The target is the universal stress protein UspA from Bacillaceae.

Target sequence: MLLPLLNKEKILVLLDFDLYSPNTILRGAQLAKAFNSTFEVLFMVESDGDGFDQPEKELMIAESKKLSKDLGASEFRIKEIRNVTMFFNFLEDFTRKMGFTQLVLAHVAESRWEEMIHGSLANYLMKSMSFIELHFISQDNAFPYEKWPYNKGIYAFLEPIGENDKYYLTEQKTKNTVVEGVFFKESATDFDYGVFLSFTEDKLFNSYKVRDSVATLVNKQVKLDEI

Starting minibinder: SNRRFPPGMTKEEQLEELRQMEKEIPEMAAEVEKLYEDAQDAEKSGDYKAEFRALRRFRRMKWLHSFIIYLYEKLLADYLS

Folding the sequences together gives this model.
């Protein structure tokens, strides 16, 4: 049986923390299905952010990775960038070398500046990456804050419970504590359900799914700038 | 530079667009500063939903400000060539 033309279309979903939209990932998956092809997700992060939101950034990376996997992305990649010039140079080179045919990204149109720039961004991308089709996800389909399912992160700790990859979540450090990090509790329940992110020393983090105070490792050693 | 004005745009039209961008860039910088202060105020108030929204607005405006500067530099180079 001849293989379908899976590589005729190759979809790249572009995310960054400031324009994070689960519907952008969903659209990439829809396009890949419609073309009987594949999609990859690229999460771009700013290397010298102000630190205000480092745990939230890591949470969004973890959530995006999970959703990408659930929707059948063939790859999830993280790229650290330092400035706009690096962003465009990397994006052009990466999309060309990897053979992407479509780029899916969010568009925010809440201000007059966003309206002014939308046409210019699209025109710039079309001229510098003439080999690629552009697909913008509208703001109305973007992630509204009202749907953010977590409370503010709190300092928390994990201790072993005798099973591999399972830990008890505590709000106090004890002599049995083996992991320190931030717990993001789900707002919709009184139970300790949510996500725990471990602190790391080398731009690495682990994420744990927490159910009723029991944490289970989900993502190990996620590294920024894997490209 | 790989960014240029559309064909058929006169030098006067190009200059007017550059002048408009020169006006917008400092206004966007002021908005970035305001949004940063809004995020700090929301943090102090303890309203996490407000803080989260303010941080997203701040980061979006910061990116747009950087992008319009980048675009301005490319179009200025094209105008001068």
């Amino acid at each position: 049986m001849l293989l379908p033309l899976l590589n005729k279309e190759k979809i790249l979903v572009l995310l960054d923390f400031d324009l994070y939209s689960p519907n952008t990932i969903l659209r990439g998956a829809q396009l890949a299905k419609a073309f009987n092809s594949t999609f990859e997700v690229l999460f771009m992060v700013e290397s010298d952010g102000d630190g205000f939101d480092q745990p939230e950034k890591e949470l969004m990376i973890a959530e995006s990775k999970k959703l990408s996997k659930d929707l059948g992305a063939s790859e999830f990649r993280i790229k650290e960038i330092r400035n706009v010039t690096m962003f465009f140079n990397f994006l052009e080179d990466f999309t060309r070398k990897m053979g992407f045919t479509q780029l899916v990204l969010a568009h925010v149109a809440e201000s007059r500046w966003e309206e002014m720039i939308h046409g210019s961004l699209a025109n710039y991308l079309m001229k510098s990456m003439s080999f690629i089709e552009l697909h913008f996800i509208s703001q109305d389909n973007a992630f509204p804050y009202e749907k953010w399912p977590y409370n503010k992160g709190i300092y928390a700790f994990l201790e072993p419970i005798g099973e591999n990859d399972k830990y008890y979540l505590t709000e106090q450090k004890t002599k049995n504590t083996v992991v320190e990090g931030v717990f993001f509790k789900e707002s919709a329940t009184d139970f300790d359900y949510g996500v725990f992110l471990s602190f790391t020393e080398d731009k690495l983090f682990n994420s744990y799914k927490v159910r009723d105070s029991v944490a289970t490792l989900v993502n190990k050693q996620v590294k920024l700038d894997e490209i | 530079s790989n960014r240029r004005f559309p064909p058929g745009m006169t030098k006067e039209e190009q200059l007017e667009e550059l002048r408009q961008m020169e006006k917008e860039i400092p206004e966007m910088a002021a908005e970035v500063e305001k949004l940063y202060e809004d995020a700090q105020d929301a943090e102090k108030s303890g309203d996490y939903k407000a803080e989260f929204r303010a941080l997203r607005r701040f980061r979006r405006m910061k990116w747009l400000h950087s992008f319009i500067i980048y675009l301005y530099e490319k179009l200025l180079a094209d105008y001068l060539s």

All structures and binding changes here are computed predictions, not laboratory measurements.

## Step 1

Are asparagine in place of Glu24 and methionine in place of Arg59 likely to make the binder stickier?

Prediction: Yes, far stickier. On the first helix, position 24 keeps touching target Trp113 but loses its salt bridge to Arg112. On the second, position 59 trades salt bridges with target Asp18 and Asp53 for packing against Asp18 and Gly51. These changes do not readily explain the gain. This variant becomes the template, the design that further substitutions build on.

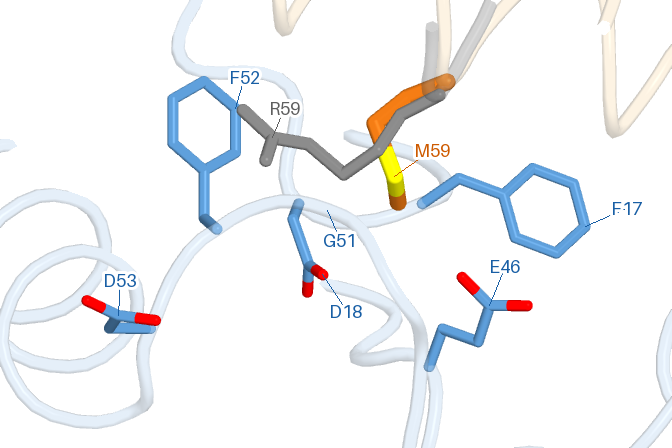
Methionine (orange) in place of Arg59 (gray), with target Asp18, Gly51 and Asp53 (blue). Each close-up shows one of several predicted models, with close polar atoms joined by dashes; the text follows the consensus of the predictions, so the two can differ.

## Step 2

Would isoleucine in place of Arg56, threonine of Met61, valine of Trp63 and glutamine of Tyr70 hurt the binder's grip?

Prediction: Yes, severely. No reliable bound arrangement emerges. Losing the aromatic rings against target Phe88 may contribute, but no substitution is tested alone.

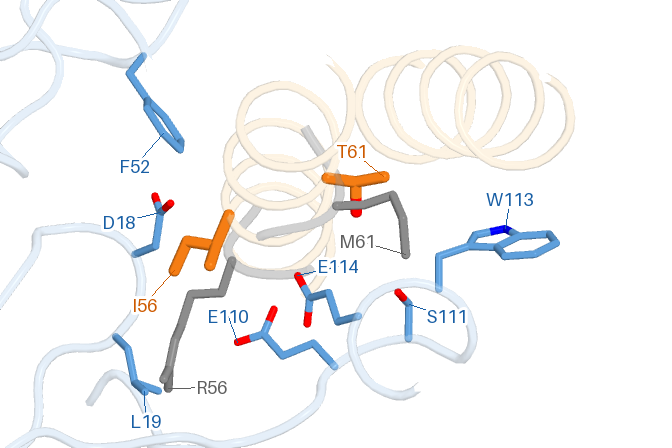
Isoleucine and threonine in place of Arg56 and Met61, near target Leu19 and Trp113.

## Step 3

Do leucine in place of Phe52 and methionine in place of Tyr70 help or hurt the binder?

Prediction: They help, and both join the template. Binder position 52 shifts from target Met60 and Trp148 toward Phe143 and Tyr145. Methionine keeps the tyrosine's packing partners without its hydrogen bond to target Tyr124, suggesting that bond is dispensable.

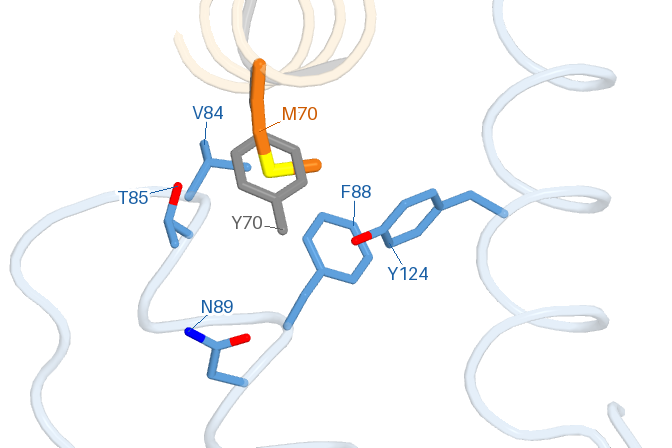
Methionine in place of Tyr70, near target Val84, Phe88 and Tyr124.

## Step 4

Are methionine in place of Glu27, alanine of Tyr48, tyrosine of Lys49 and leucine of Met59 likely to make the binder stickier?

Prediction: No, far less sticky. The binder cannot be placed with confidence. One possible cause is that alanine cannot replace Tyr48's hydrogen bond to target Glu56.

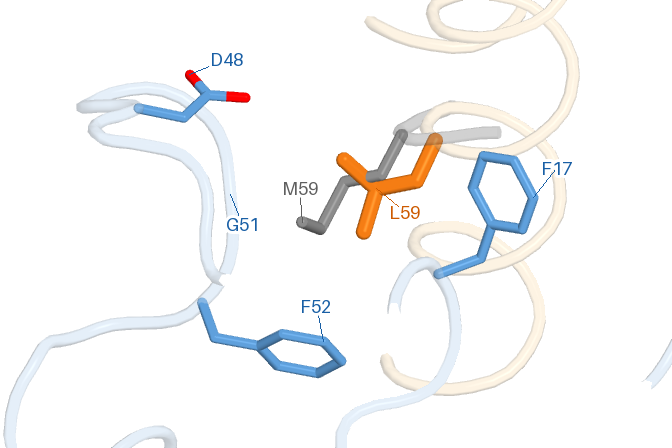
Leucine in place of Met59, overlaid on the template's pose near target Phe52.

## Step 5

Would valine in place of Arg3, tryptophan of both Leu55 and Arg56, and glutamine of Arg60 hurt the binder's grip?

Prediction: Yes, greatly, leaving its placement uncertain. Arg56 and Arg60 pair with target Asp18, Glu110 and Glu114 in the template, so removing both charges may be costly.

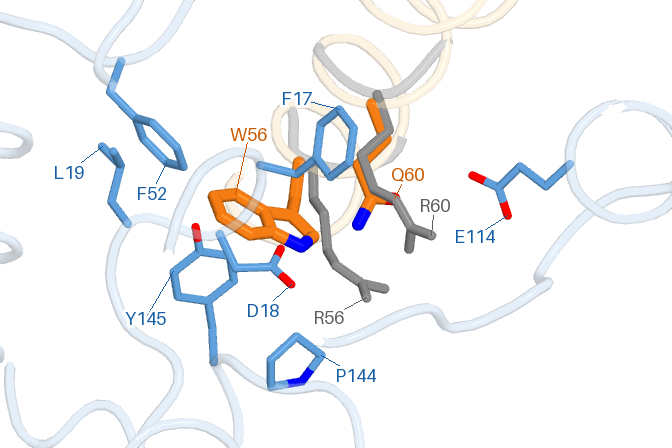
Tryptophan and glutamine in place of Arg56 and Arg60, overlaid on the template's pose near target Asp18 and Glu114.

## Step 6

Do isoleucine in place of Tyr48 and arginine in place of Lys49 help or hurt the binder?

Prediction: They hurt badly, and no convincing complex forms. Arginine preserves the positive charge beside target Glu146, so the likelier cause is losing tyrosine's contacts with target Glu56, Asn151 and Lys152.

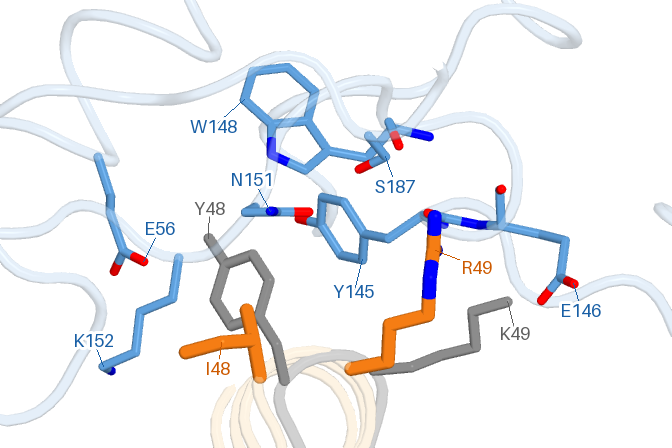
Isoleucine and arginine in place of Tyr48 and Lys49, overlaid on the template's pose near target Glu56 and Glu146.

## Step 7

Are tyrosine in place of Arg3, arginine of both Asp41 and Met59, and alanine of Leu64 likely to make the binder stickier?

Prediction: Yes, and all four enter the template. In the binder's opening loop, Tyr3 keeps contact with target Tyr124, adds Lys127 and hydrogen-bonds to Asn123. The restored Arg59 exchanges packing on target Phe52 for a salt bridge to Asp50 and a hydrogen bond to Gln54. Either could outweigh Ala64's fading contact with target Glu114 and Ile117. Position 41 makes no lasting contact.

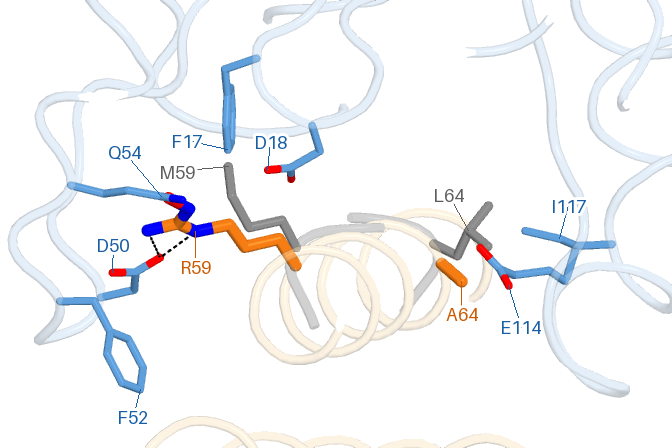
Arginine and alanine in place of Met59 and Leu64, near target Asp50, Gln54 and Ile117.

## Step 8

Would valine in place of Gln40 and aspartate in place of Glu51 hurt the binder's grip?

Prediction: No, binding should hold steady, and the template stays. Valine still meets target Phe52. The shorter aspartate loses the salt bridge to target Lys152, which therefore seems nonessential.

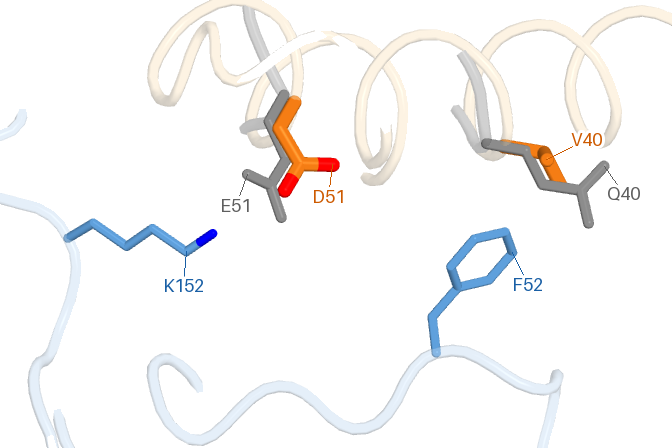
Valine and aspartate in place of Gln40 and Glu51, near target Phe52 and Lys152.

## Step 9

Does lysine in place of both Gln40 and Leu55 help or hurt the binder?

Prediction: Neither, so the template stands. Both positions still touch target Phe52, perhaps because lysine's long carbon chain offers enough nonpolar surface.

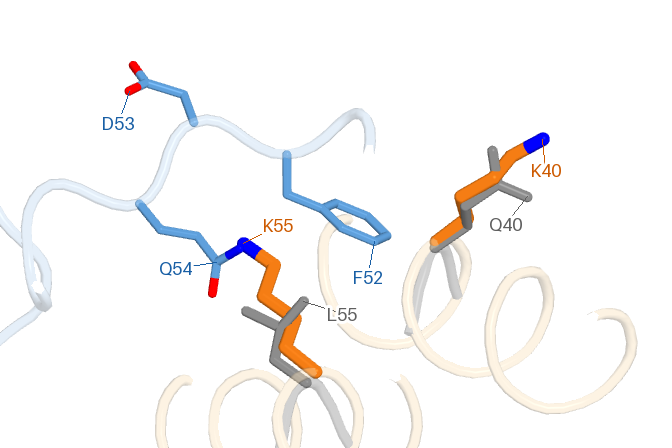
Lysines in place of Gln40 and Leu55, near target Phe52 and Gln54.

## Step 10

Are tryptophan in place of Arg56 and tyrosine in place of Met70 likely to make the binder stickier?

Prediction: No, likely unchanged, and neither is kept. Tryptophan gives up the salt bridge to target Glu110 but lies against Asp18 and Tyr145, while tyrosine regains its hydrogen bond to target Tyr124. The effects may be small or may cancel.

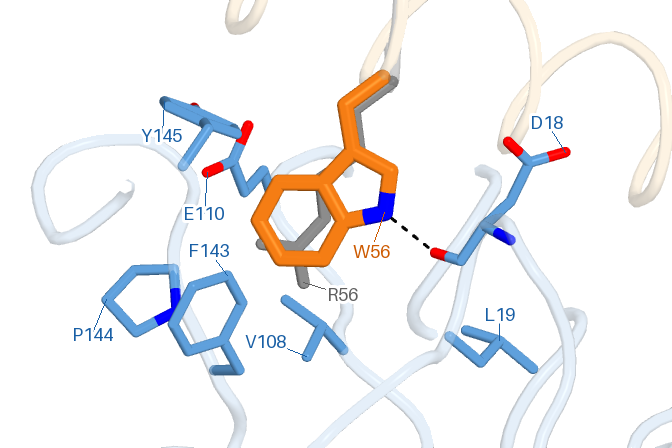
Tryptophan in place of Arg56, near target Asp18, Glu110 and Tyr145.

## Step 11

Would phenylalanine in place of Tyr3, arginine of Glu22, aspartate of Asn24 and valine of Arg53 hurt the binder's grip?

Prediction: Yes, they would weaken it. Lacking a hydroxyl, Phe3 loses the hydrogen bond to target Asn123 and touches only Tyr124. That is a plausible cause, since position 24 still meets target Trp113 and the other two make little or no contact.

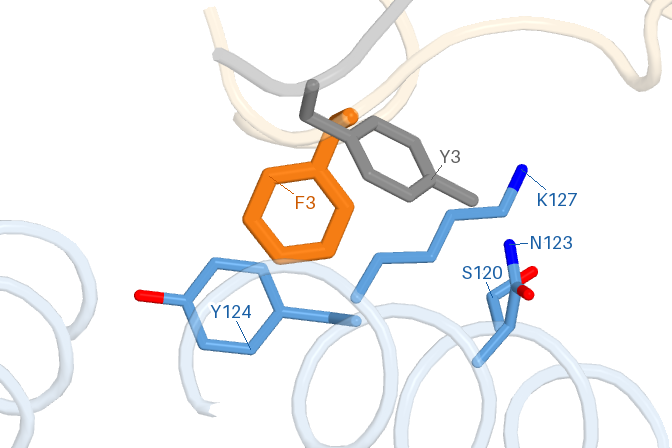
Phenylalanine in place of Tyr3, near target Asn123, Tyr124 and Lys127.

## Step 12

Do methionine in place of Gln40 and isoleucine in place of Trp63 help or hurt the binder?

Prediction: They hurt. Tryptophan spans target Val84, Phe88 and Leu121, whereas isoleucine only grazes Asp18 and Val84. Position 40 still meets target Phe52, so the missing ring probably matters more.

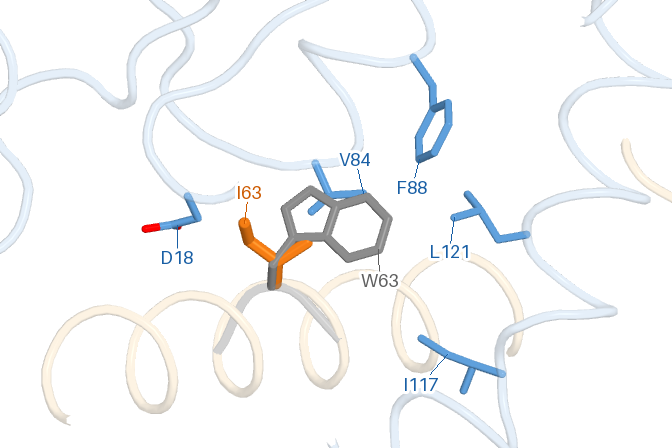
Isoleucine in place of Trp63, near target Val84, Phe88 and Leu121.

## Step 13

Are isoleucine in place of Glu27, threonine of Tyr48, lysine of Arg53 and phenylalanine of Leu55 likely to make the binder stickier?

Prediction: No, likely less sticky. The short Thr48 keeps target Lys152 but loses Glu56, Trp148 and Asn151. That may explain the decline, although the binder's first helix also loses contacts with target Phe52.

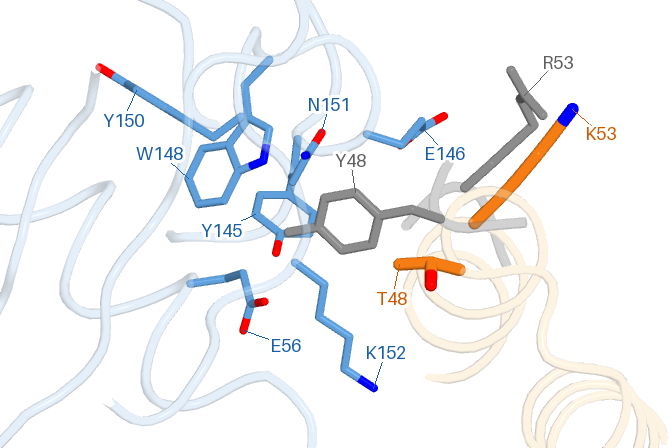
Threonine and lysine in place of Tyr48 and Arg53, near target Glu56, Glu146 and Lys152.

## Step 14

Would leucine in place of Tyr3, proline of Arg4, valine of Arg60 and histidine of Phe67 hurt the binder's grip?

Prediction: Yes, sharply. Valine cannot keep the salt bridges to target Glu110 and Glu114, the more polar histidine leaves target Val84, Ile117 and Leu121, and leucine drops the hydrogen bond to target Asn123. Any of these could contribute.

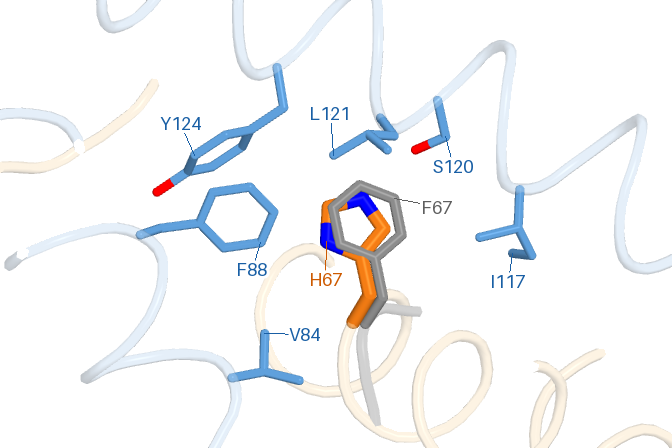
Histidine in place of Phe67, near target Phe88, Ile117 and Leu121.

## Step 15

Do valine in place of Ala39 and glycine in place of Arg56 help or hurt the binder?

Prediction: Neither, and the template remains. Glycine forfeits the salt bridge to target Glu110, and first-helix contacts with target Phe52 disappear, suggesting neither is critical.

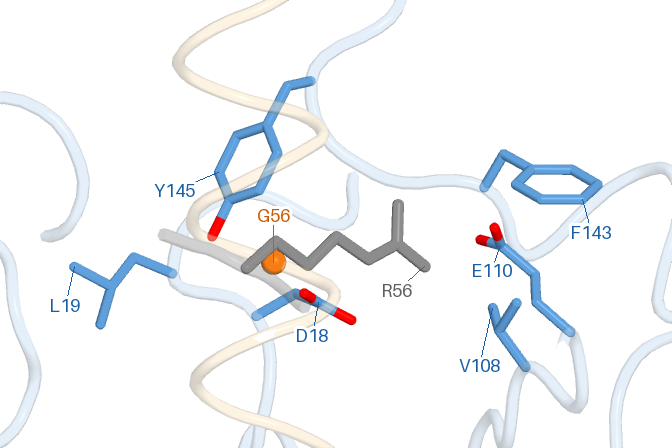
Glycine in place of Arg56, near target Glu110 and Tyr145.

## Step 16

Are serine in place of Leu55 and asparagine in place of Arg56 likely to make the binder stickier?

Prediction: No, likely unchanged, so neither carries forward. Serine lets go of target Phe52 and Gln54. Asparagine swaps the salt bridge for a hydrogen bond to target Asp18's backbone, possibly compensating.

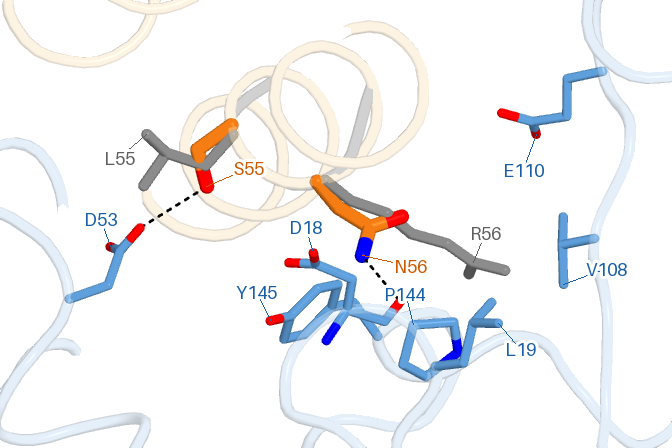
Serine and asparagine in place of Leu55 and Arg56, near target Asp18 and Tyr145.

## Step 17

Would lysine in place of Glu43 and arginine in place of Tyr48 hurt the binder's grip?

Prediction: Yes, they would loosen it. Arginine forms a salt bridge with target Glu56 but loses Trp148 and Asn151, hinting that charge cannot replace the ring. Position 43 also loses contact with target Phe52.

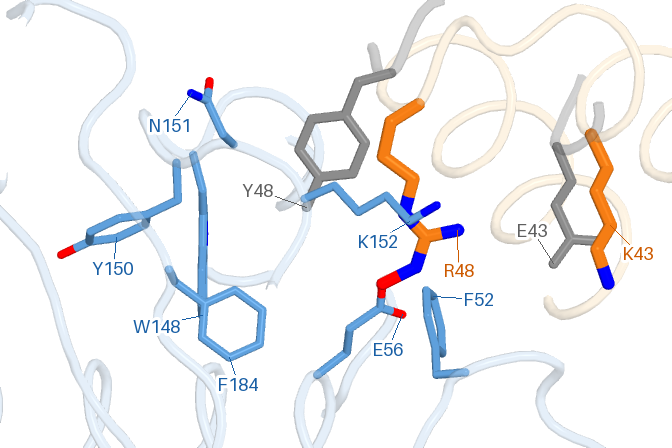
Lysine and arginine in place of Glu43 and Tyr48, near target Phe52, Glu56 and Trp148.

## What the predictions favor

The step 7 template ranks best, with predicted binding far better than the start's. It differs by Tyr3, Asn24, Arg41, Leu52, Ala64 and Met70.

Final sequence: SNYRFPPGMTKEEQLEELRQMEKNIPEMAAEVEKLYEDAQRAEKSGDYKAELRALRRFRRMKWAHSFIIMLYEKLLADYLS

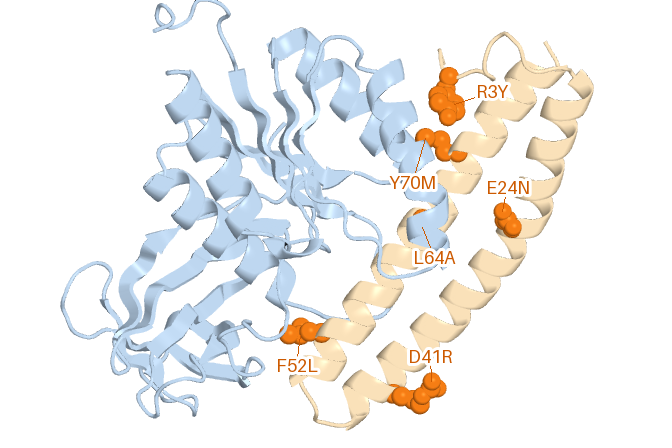
The final complex, with the target pale blue, the binder pale orange and side chains that differ from the start as orange spheres.

Because substitutions come in groups, each position's preference is an inference. The predictions favor large aromatics at binder positions 63 and 67 against the target's hydrophobic Val84, Phe88 and Leu121, with methionine or tyrosine alongside at 70. They favor tyrosines at binder positions 3 and 48, combining ring packing with hydrogen bonds to target Asn123 and Glu56, and arginine at 60, facing the target's acidic Glu110 and Glu114.

Binder positions 40, 51, 55 and 56 appear tolerant, and both methionine and arginine at 59 occur in improved variants. The predictions argue against replacing the binder's Tyr48, removing Tyr3's hydroxyl, neutralizing Arg60, shrinking Trp63 or making Phe67 polar.